The target was an integral membrane protein.

Target sequence: MNQEKFIKYLSWVATGMSVMMYVSYLPQIANNLSGMKGNPIQPLVAAINCTLWVTYGIGKKPRDLALATANFPGIIFGLVTFFTAL

Starting minibinder sequence: NNDDEKKEKKKKTIIIIISMIQIVIEFYEMFLDELEEELKNKGDGDDDVEDLKFEIEVLKILLEFFDNLKEKFINELEEVNQ

Backbone model:
């Protein structure tokens, strides 16, 4: 495997791990909605961070679809976690 | 009563989760459609074809994951409604 192919695979493996990280917000959302509200700061910062990375990935030439794919769930899950924590 | 309120709260939580997953699925489907169209326009000898096929396959795996996750919560919602 040459270095160029290895880095490509690594970017998509990292994408999968990032997706799993944001799916891990689901228990926090459930806790927030039950009244056991967590700290809202981390999910808000995560949502902002993910918004920036998706915007960068889509706007870049050539587009970085791995980066956009990795971060899009973080926008949705982060925002919901933030608002349910308020 | 307390049990009815707890049941309704659980239903609302599950519905929110299903909606969140659906939004992610729709975004990924837009990317998949775009990549499949791009693949359709490329010749077989292009180095980009193999990279593009790999990206499409990963998106399909992620879509399958989120479809299965959505179905899990749909089934849980149906159980709560019984």
């Amino acid at each position: 495997m040459n270095q160029e192919k290895f880095i490509k695979y690594l970017s998509w493996v990292a994408t999968g791990m990032s997706v799993m990280m944001y799916v891990s917000y689901l228990p926090q959302i459930a806790n927030n909605l039950s009244g056991m509200k967590g700290n809202p700061i981390q999910p808000l910062v995560a949502a902002i961070n993910c918004t920036l990375w998706v915007t960068y990935g889509i706007g870049k030439k050539p587009r970085d679809l791995a980066l956009a794919t990795a971060n899009f769930p973080g926008i949705i899950f982060g925002l919901v976690t933030f608002f349910t924590a308020l | 009563n307390n049990d009815d309120e707890k049941k309704e709260k659980k239903k609302k939580t599950i519905i929110i989760i299903i909606s969140m997953i659906q939004i992610v699925i729709e975004f990924y489907e837009m990317f998949l459609d775009e990549l499949e169209e791009e693949l359709k326009n490329k010749g077989d000898g292009d180095d980009d074809v193999e990279d593009l096929k790999f990206e499409i396959e990963v998106l399909k795996i992620l879509l399958e994951f989120f479809d299965n996750l959505k179905e899990k919560f749909i089934n849980e919602l149906e159980e709560v409604n019984q």

Nothing was measured in the laboratory: all structures and all effects on binding were computational predictions.

The first variant, p.Glu55Asp, was a better predicted binder than the starting design and became the parent. Glu55, in the binder's second helix, had formed a salt bridge with target Lys8 and rested against target Trp12. Aspartate, shorter by a methylene group, kept both interactions and added a hydrogen bond to Trp12, although binder Leu62 lost contact with target Val19. The shorter side chain probably held its carboxylate where it could serve both the lysine and the indole NH.

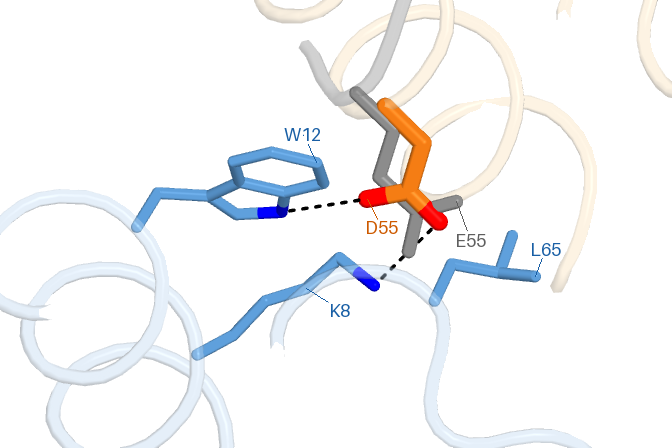
The p.Glu55Asp site, with the old side chain in gray, the new one in orange, and target Lys8, Trp12 and Leu65 in blue. The close-ups each come from a single predicted structure, whose polar contacts are dashed; the text follows the consensus of the predictions, so the two can differ.

In the first helix, p.Ile23Ala/p.Phe27Gly/p.Phe31Tyr ranked lower than the parent and was dropped. Ala23 kept the isoleucine's contact with target Ile76 but not with Phe72, and Gly27 only grazed that ring. Binder Val24 also left Phe72, while Tyr28 came against it. Tyr31 reached only target Leu65, where phenylalanine had also met Ile58 and Ala68. Thinner hydrophobic cover and a helix-weakening glycine were plausible causes, but their shares could not be separated.

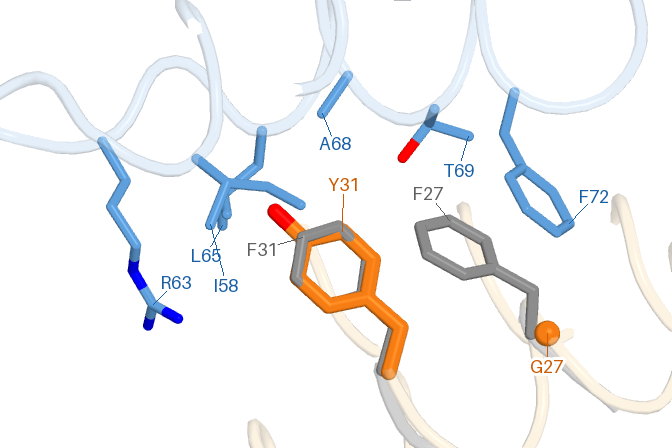
The p.Phe27Gly and p.Phe31Tyr sites with target Ile58, Leu65, Ala68 and Phe72.

The variant p.Asp55Ala/p.Leu69Ile, in the second helix, was a far poorer predicted binder and was discarded. Alanine could offer neither the salt bridge to target Lys8 nor the hydrogen bond to Trp12, whereas binder Leu69 had only brushed target Val23 and Leu26. Loss of the carboxylate was a reasonable suspect, but the mutations came together and the complex could not be modelled reliably, leaving the new contacts unknown.

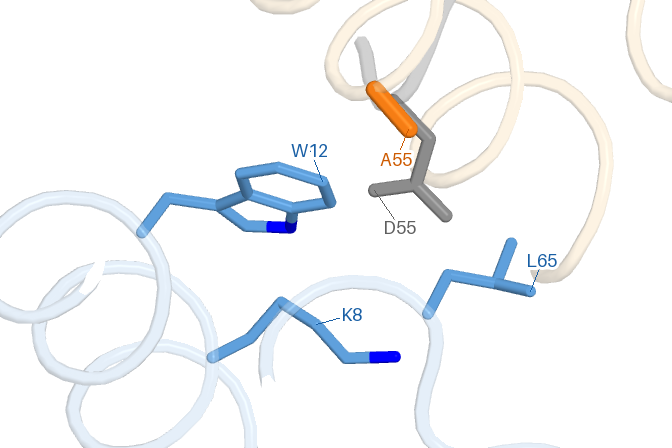
The p.Asp55Ala site with target Lys8, Trp12 and Leu65.

With p.Phe27Trp the ranking was essentially unchanged, and the parent stayed. The larger ring kept the contact with target Phe72 and extended to Val54, Ala68 and Thr69. Elsewhere, binder Phe31 lost target Ala68, and binder Phe65 gained target Val19. The indole may partly have taken over surface that a neighbour already covered.

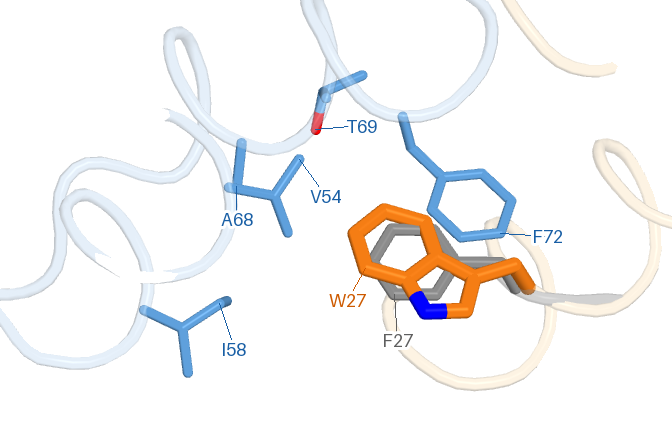
The p.Phe27Trp mutation among target Val54, Ile58, Ala68, Thr69 and Phe72.

The second-helix mutation p.Val58Gly ranked higher and was carried forward. Valine had leaned on target Trp12, which glycine scarcely reached. Around it, binder Phe54 gained contact with target Tyr9, Leu62 with Trp12 and Phe65 with Val19, while binder Asp51 drew away from target Lys8. Glycine usually costs helix stability, so the benefit may have come from letting neighbouring side chains settle around the bulky tryptophan.

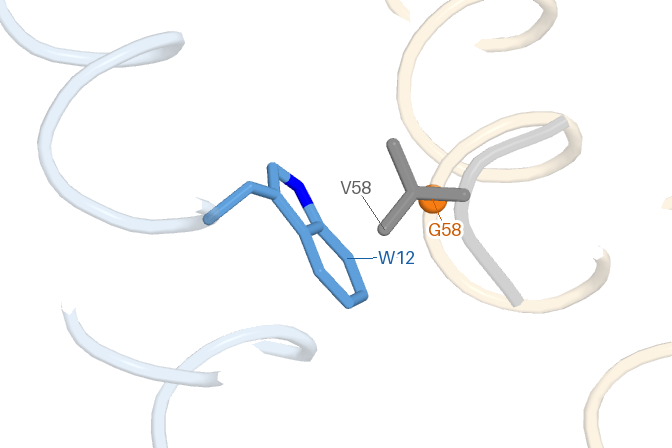
The p.Val58Gly mutation beside target Trp12.

Against this new parent, p.Phe27Leu/p.Phe31Tyr ranked far lower and was not kept. Leu27 still met target Phe72, but Tyr31 gave up the phenylalanine's packing against target Ile58 and Leu65 and only skimmed Ile58 and Thr69. A hydroxyl may have been hard to accommodate on that nonpolar patch. Both variants containing Tyr31 ranked lower, but both also removed the aromatic ring at position 27, so either change could have been responsible.

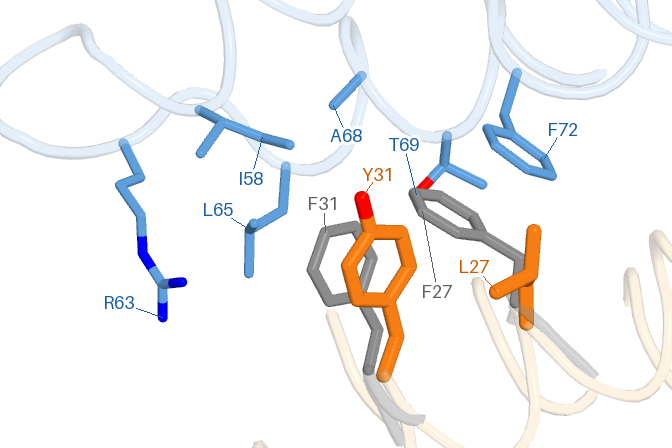
The p.Phe27Leu and p.Phe31Tyr sites with target Ile58, Leu65, Thr69 and Phe72.

The variant p.Phe65Tyr was neither a better nor a poorer predicted binder, and the parent was retained. From the second helix, phenylalanine had touched target Val19, Met20 and Val23, whereas tyrosine touched only Val19. The position apparently tolerated a more polar ring and a smaller footprint.

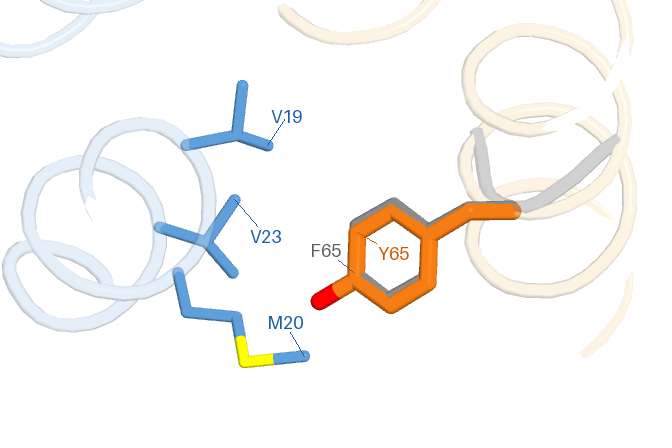
The p.Phe65Tyr mutation opposite target Val19, Met20 and Val23.

Early in the second helix, p.Asp51Glu ranked about level with the parent and was not adopted. Aspartate had hardly reached target Lys8, while the longer glutamate lay along it and formed a salt bridge. The new ion pair may have added little because binder Asp55 already paired with that lysine.

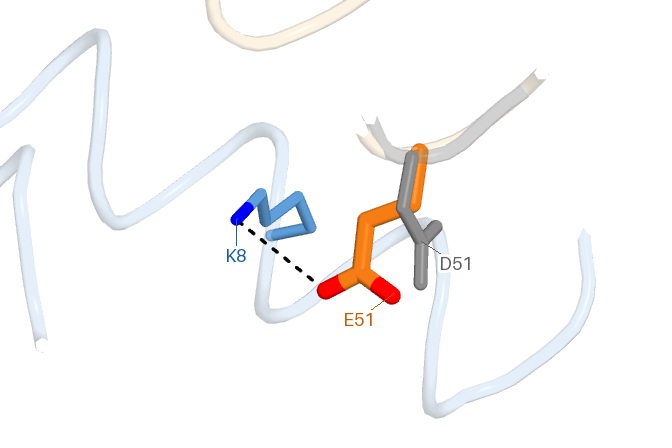
The p.Asp51Glu mutation next to target Lys8.

One helical turn along, p.Phe54Val left the ranking much as it was, and the parent stood. The phenyl ring had spanned target Lys8, Tyr9 and Trp12, and valine retained only Lys8. The aromatic contacts at this position therefore seemed dispensable.

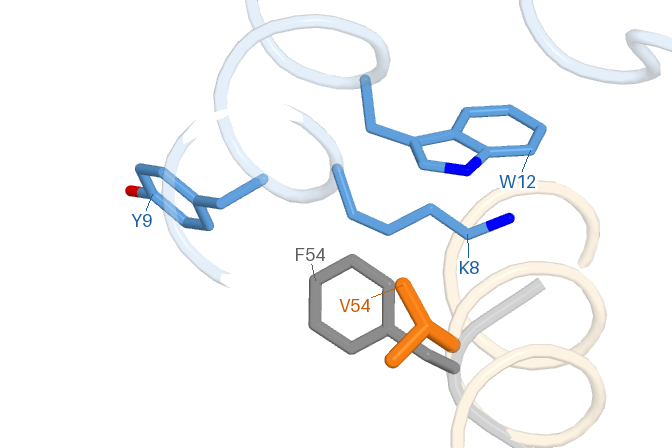
The p.Phe54Val mutation with target Lys8, Tyr9 and Trp12.

The first-helix pair p.Met20Ala/p.Phe27Trp gave a better predicted binder, which became the parent. Binder Met20 had stretched across target Ile29, Ile76, Phe77 and Val80. Alanine touched only Phe77, but binder Ile21, Val24 and Phe66 now gathered around that ring too. Trp27 again added target Val54, Ala68 and Thr69 to its contact with Phe72. Since tryptophan alone had made no clear difference in an earlier parent, the gain plausibly involved a closer fit after removal of the methionine, perhaps in cooperation with the larger ring.

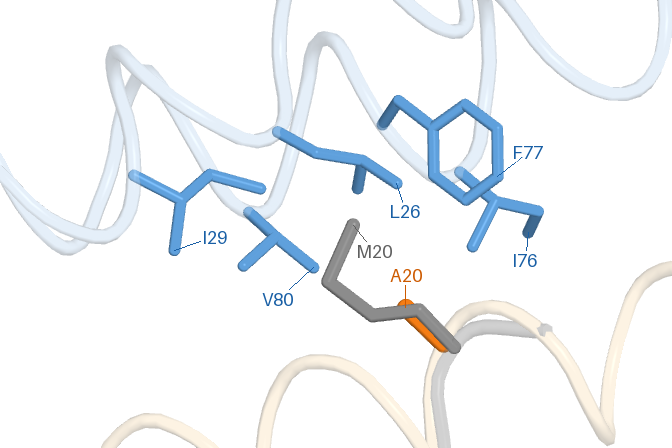
The p.Met20Ala site with target Leu26, Ile29, Ile76, Phe77 and Val80.

Changing both helices, p.Thr13Arg/p.Asp55Val ranked far lower and was rejected. Thr13 had met target Ala30 and Leu33, whereas arginine met Leu33 and Ser34. Val55 made nonpolar contact with target Trp12 and Leu65 but lost the salt bridge and hydrogen bond. Binder Ile23 also parted from target Phe72, and Trp27 from target Val54 and Thr69. This was another large fall accompanying the loss of Asp55, suggesting that its polar interactions mattered, although the bulky arginine could have contributed.

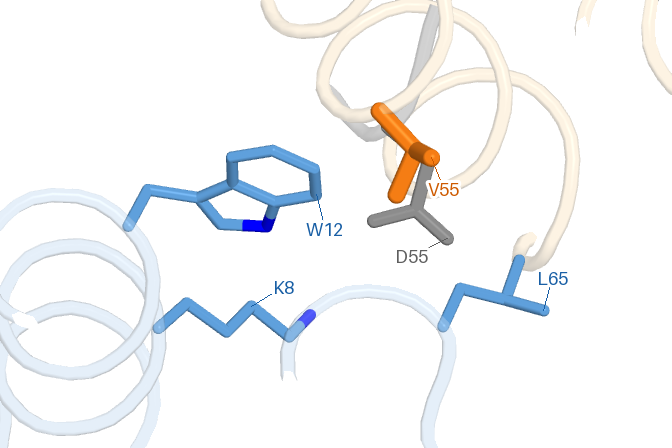
The p.Asp55Val site with target Lys8, Trp12 and Leu65.

Late in the second helix, p.Phe73Tyr produced a comparable predicted binder and was not carried forward. Either ring rested on target Leu26, so the hydroxyl appeared neither to disturb the contact nor to add a useful one.

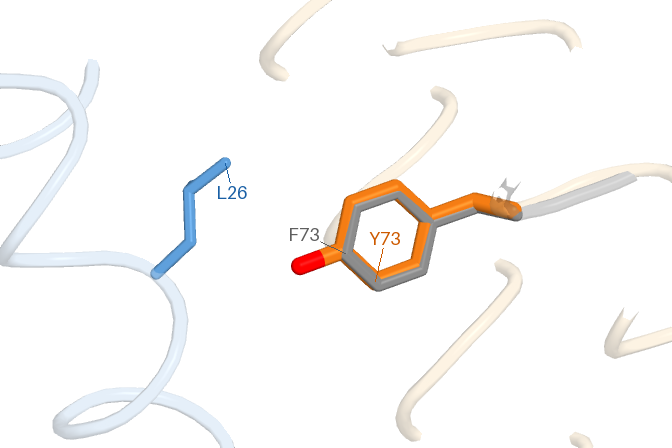
The p.Phe73Tyr mutation beside target Leu26.

The variant p.Trp27Phe/p.Phe54Ile/p.Glu71Gln ranked about the same as the parent, which remained in place. Phe27 held target Phe72 and met Ile58, relinquishing Val54, Ala68 and Thr69. Binder Ile54 kept target Lys8 and Tyr9 but not Trp12, and position 71 had no lasting contact with the target before or after. Unless the mutations offset one another, phenylalanine served about as well as tryptophan at position 27, even alongside Ala20.

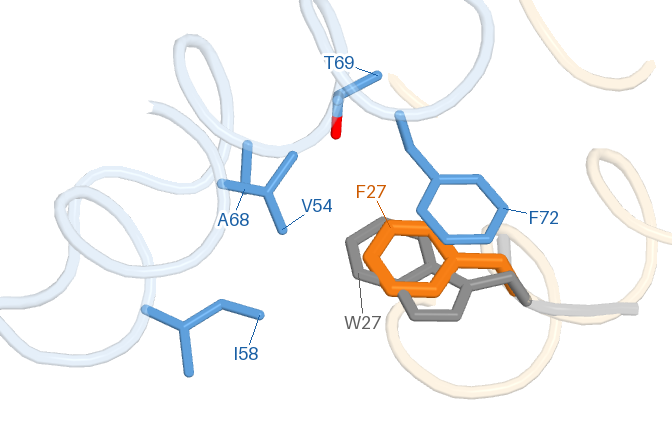
The p.Trp27Phe site among target Val54, Ile58, Ala68, Thr69 and Phe72.

For p.Asp51Tyr/p.Leu59Ile, both in the second helix, the ranking hardly moved and the parent was kept. Asp51 had touched only target Lys8; tyrosine also lay against Lys5 and made a hydrogen bond to Glu4. Ile59 preserved the leucine's contact with target Thr69 and added Trp12. The extra contacts brought no evident advantage, perhaps because those near the target's amino terminus were exposed or mobile.

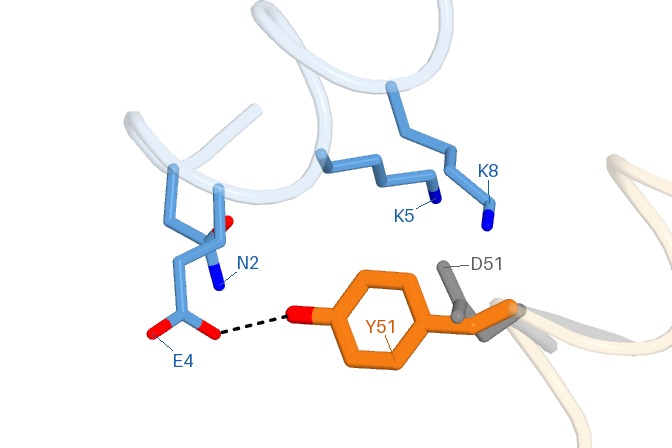
The p.Asp51Tyr site with target Asn2, Glu4, Lys5 and Lys8.

The first-helix mutation p.Leu35Ile yielded an equivalent predicted binder and was set aside. Both isomers sat against target Leu65. Binder Asp55 gained contact with that leucine as well, while Trp27 lost target Thr69. Either branching pattern seemed to supply adequate nonpolar surface.

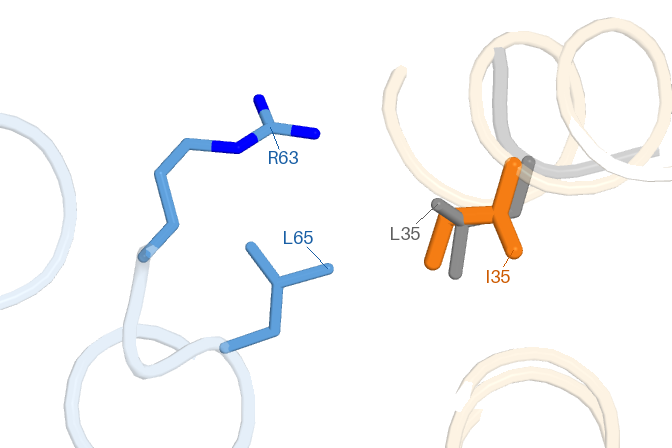
The p.Leu35Ile mutation near target Arg63 and Leu65.

At the adjacent position, p.Glu34Gln ranked on a par with the parent and did not replace it. Glutamate had formed a salt bridge with Arg63, in a loop of the target, and the neutral amide made only glancing contact. This ion pair evidently contributed little, as is common when the cost of desolvating two charges offsets their attraction.

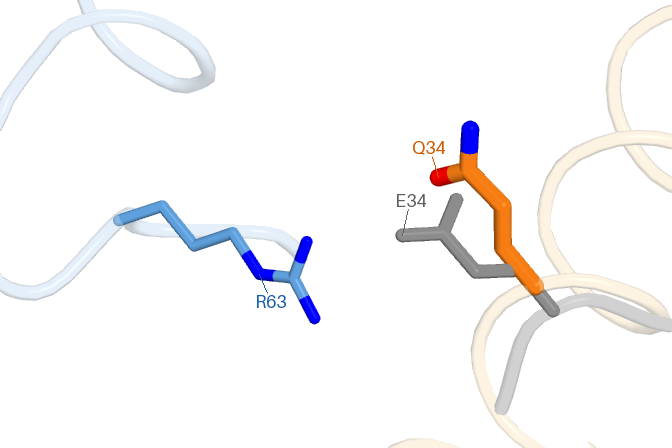
The p.Glu34Gln mutation facing target Arg63.

The combination p.Leu32Val/p.Phe54Ile/p.Phe65Tyr ranked higher and was adopted. Position 32, in the first helix, made no persistent target contact as leucine or valine. Ile54 kept target Lys8 and Tyr9 but released Trp12, and Tyr65 kept target Met20 but released Val23. Binder Leu59 gained target Trp12, and Trp27 lost target Thr69. These contacts did not explain the improvement. The mutations at 54 and 65 had appeared in neutral variants, but p.Leu32Val was never tried alone, so none could be credited individually.

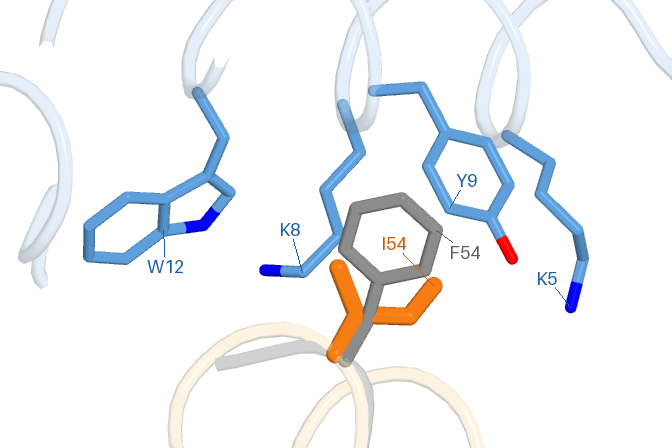
The p.Phe54Ile site with target Lys5, Lys8, Tyr9 and Trp12.

That variant was the best overall, a far better predicted binder than the starting design, with a confidently modelled interface. It carried p.Met20Ala/p.Phe27Trp/p.Leu32Val/p.Phe54Ile/p.Glu55Asp/p.Val58Gly/p.Phe65Tyr.

Final sequence: NNDDEKKEKKKKTIIIIISAIQIVIEWYEMFVDELEEELKNKGDGDDDVEDLKIDIEGLKILLEYFDNLKEKFINELEEVNQ

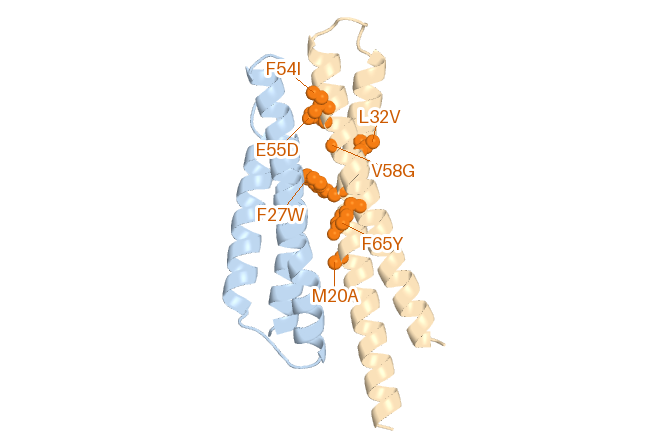
The whole final complex, with the target in pale blue, the binder in pale orange and the side chains that differ from the start as orange spheres.

The predictions favored a largely hydrophobic face formed by two helices, with a well-placed polar anchor. That anchor was binder Asp55, whose short acidic side chain engaged both Lys8 and Trp12 of the target. On the first helix, the favored arrangement placed Ile23 and Val24 against target Phe72 and Ile76, phenylalanine or tryptophan at 27 against Phe72, and Phe31 against Ile58 and Leu65. Small residues were favored opposite two of the target's large rings: glycine at 58 near Trp12 and, in company with Trp27, alanine at 20 near Phe77. Binder Tyr28, hydrogen-bonded to the backbone of target Thr69, and the nonpolar Ile16, Ile17, Ile21, Leu62 and Phe66 also lined the modelled interface, although, like Val24, they were never varied.

Other binder positions were permissive, accepting phenylalanine or a branched aliphatic residue at 54, leucine or isoleucine at 35, and phenylalanine or tyrosine at 65 and 73. Adding a salt bridge at 51 or removing one at 34 made little predicted difference. The changes to avoid, each seen only in combination with others, were replacing Asp55 with a nonpolar residue and giving up the aromatic ring at 27 while placing tyrosine at 31. On this target, the predictions appeared to reward a close fit of the helices more than larger side chains or additional contacts.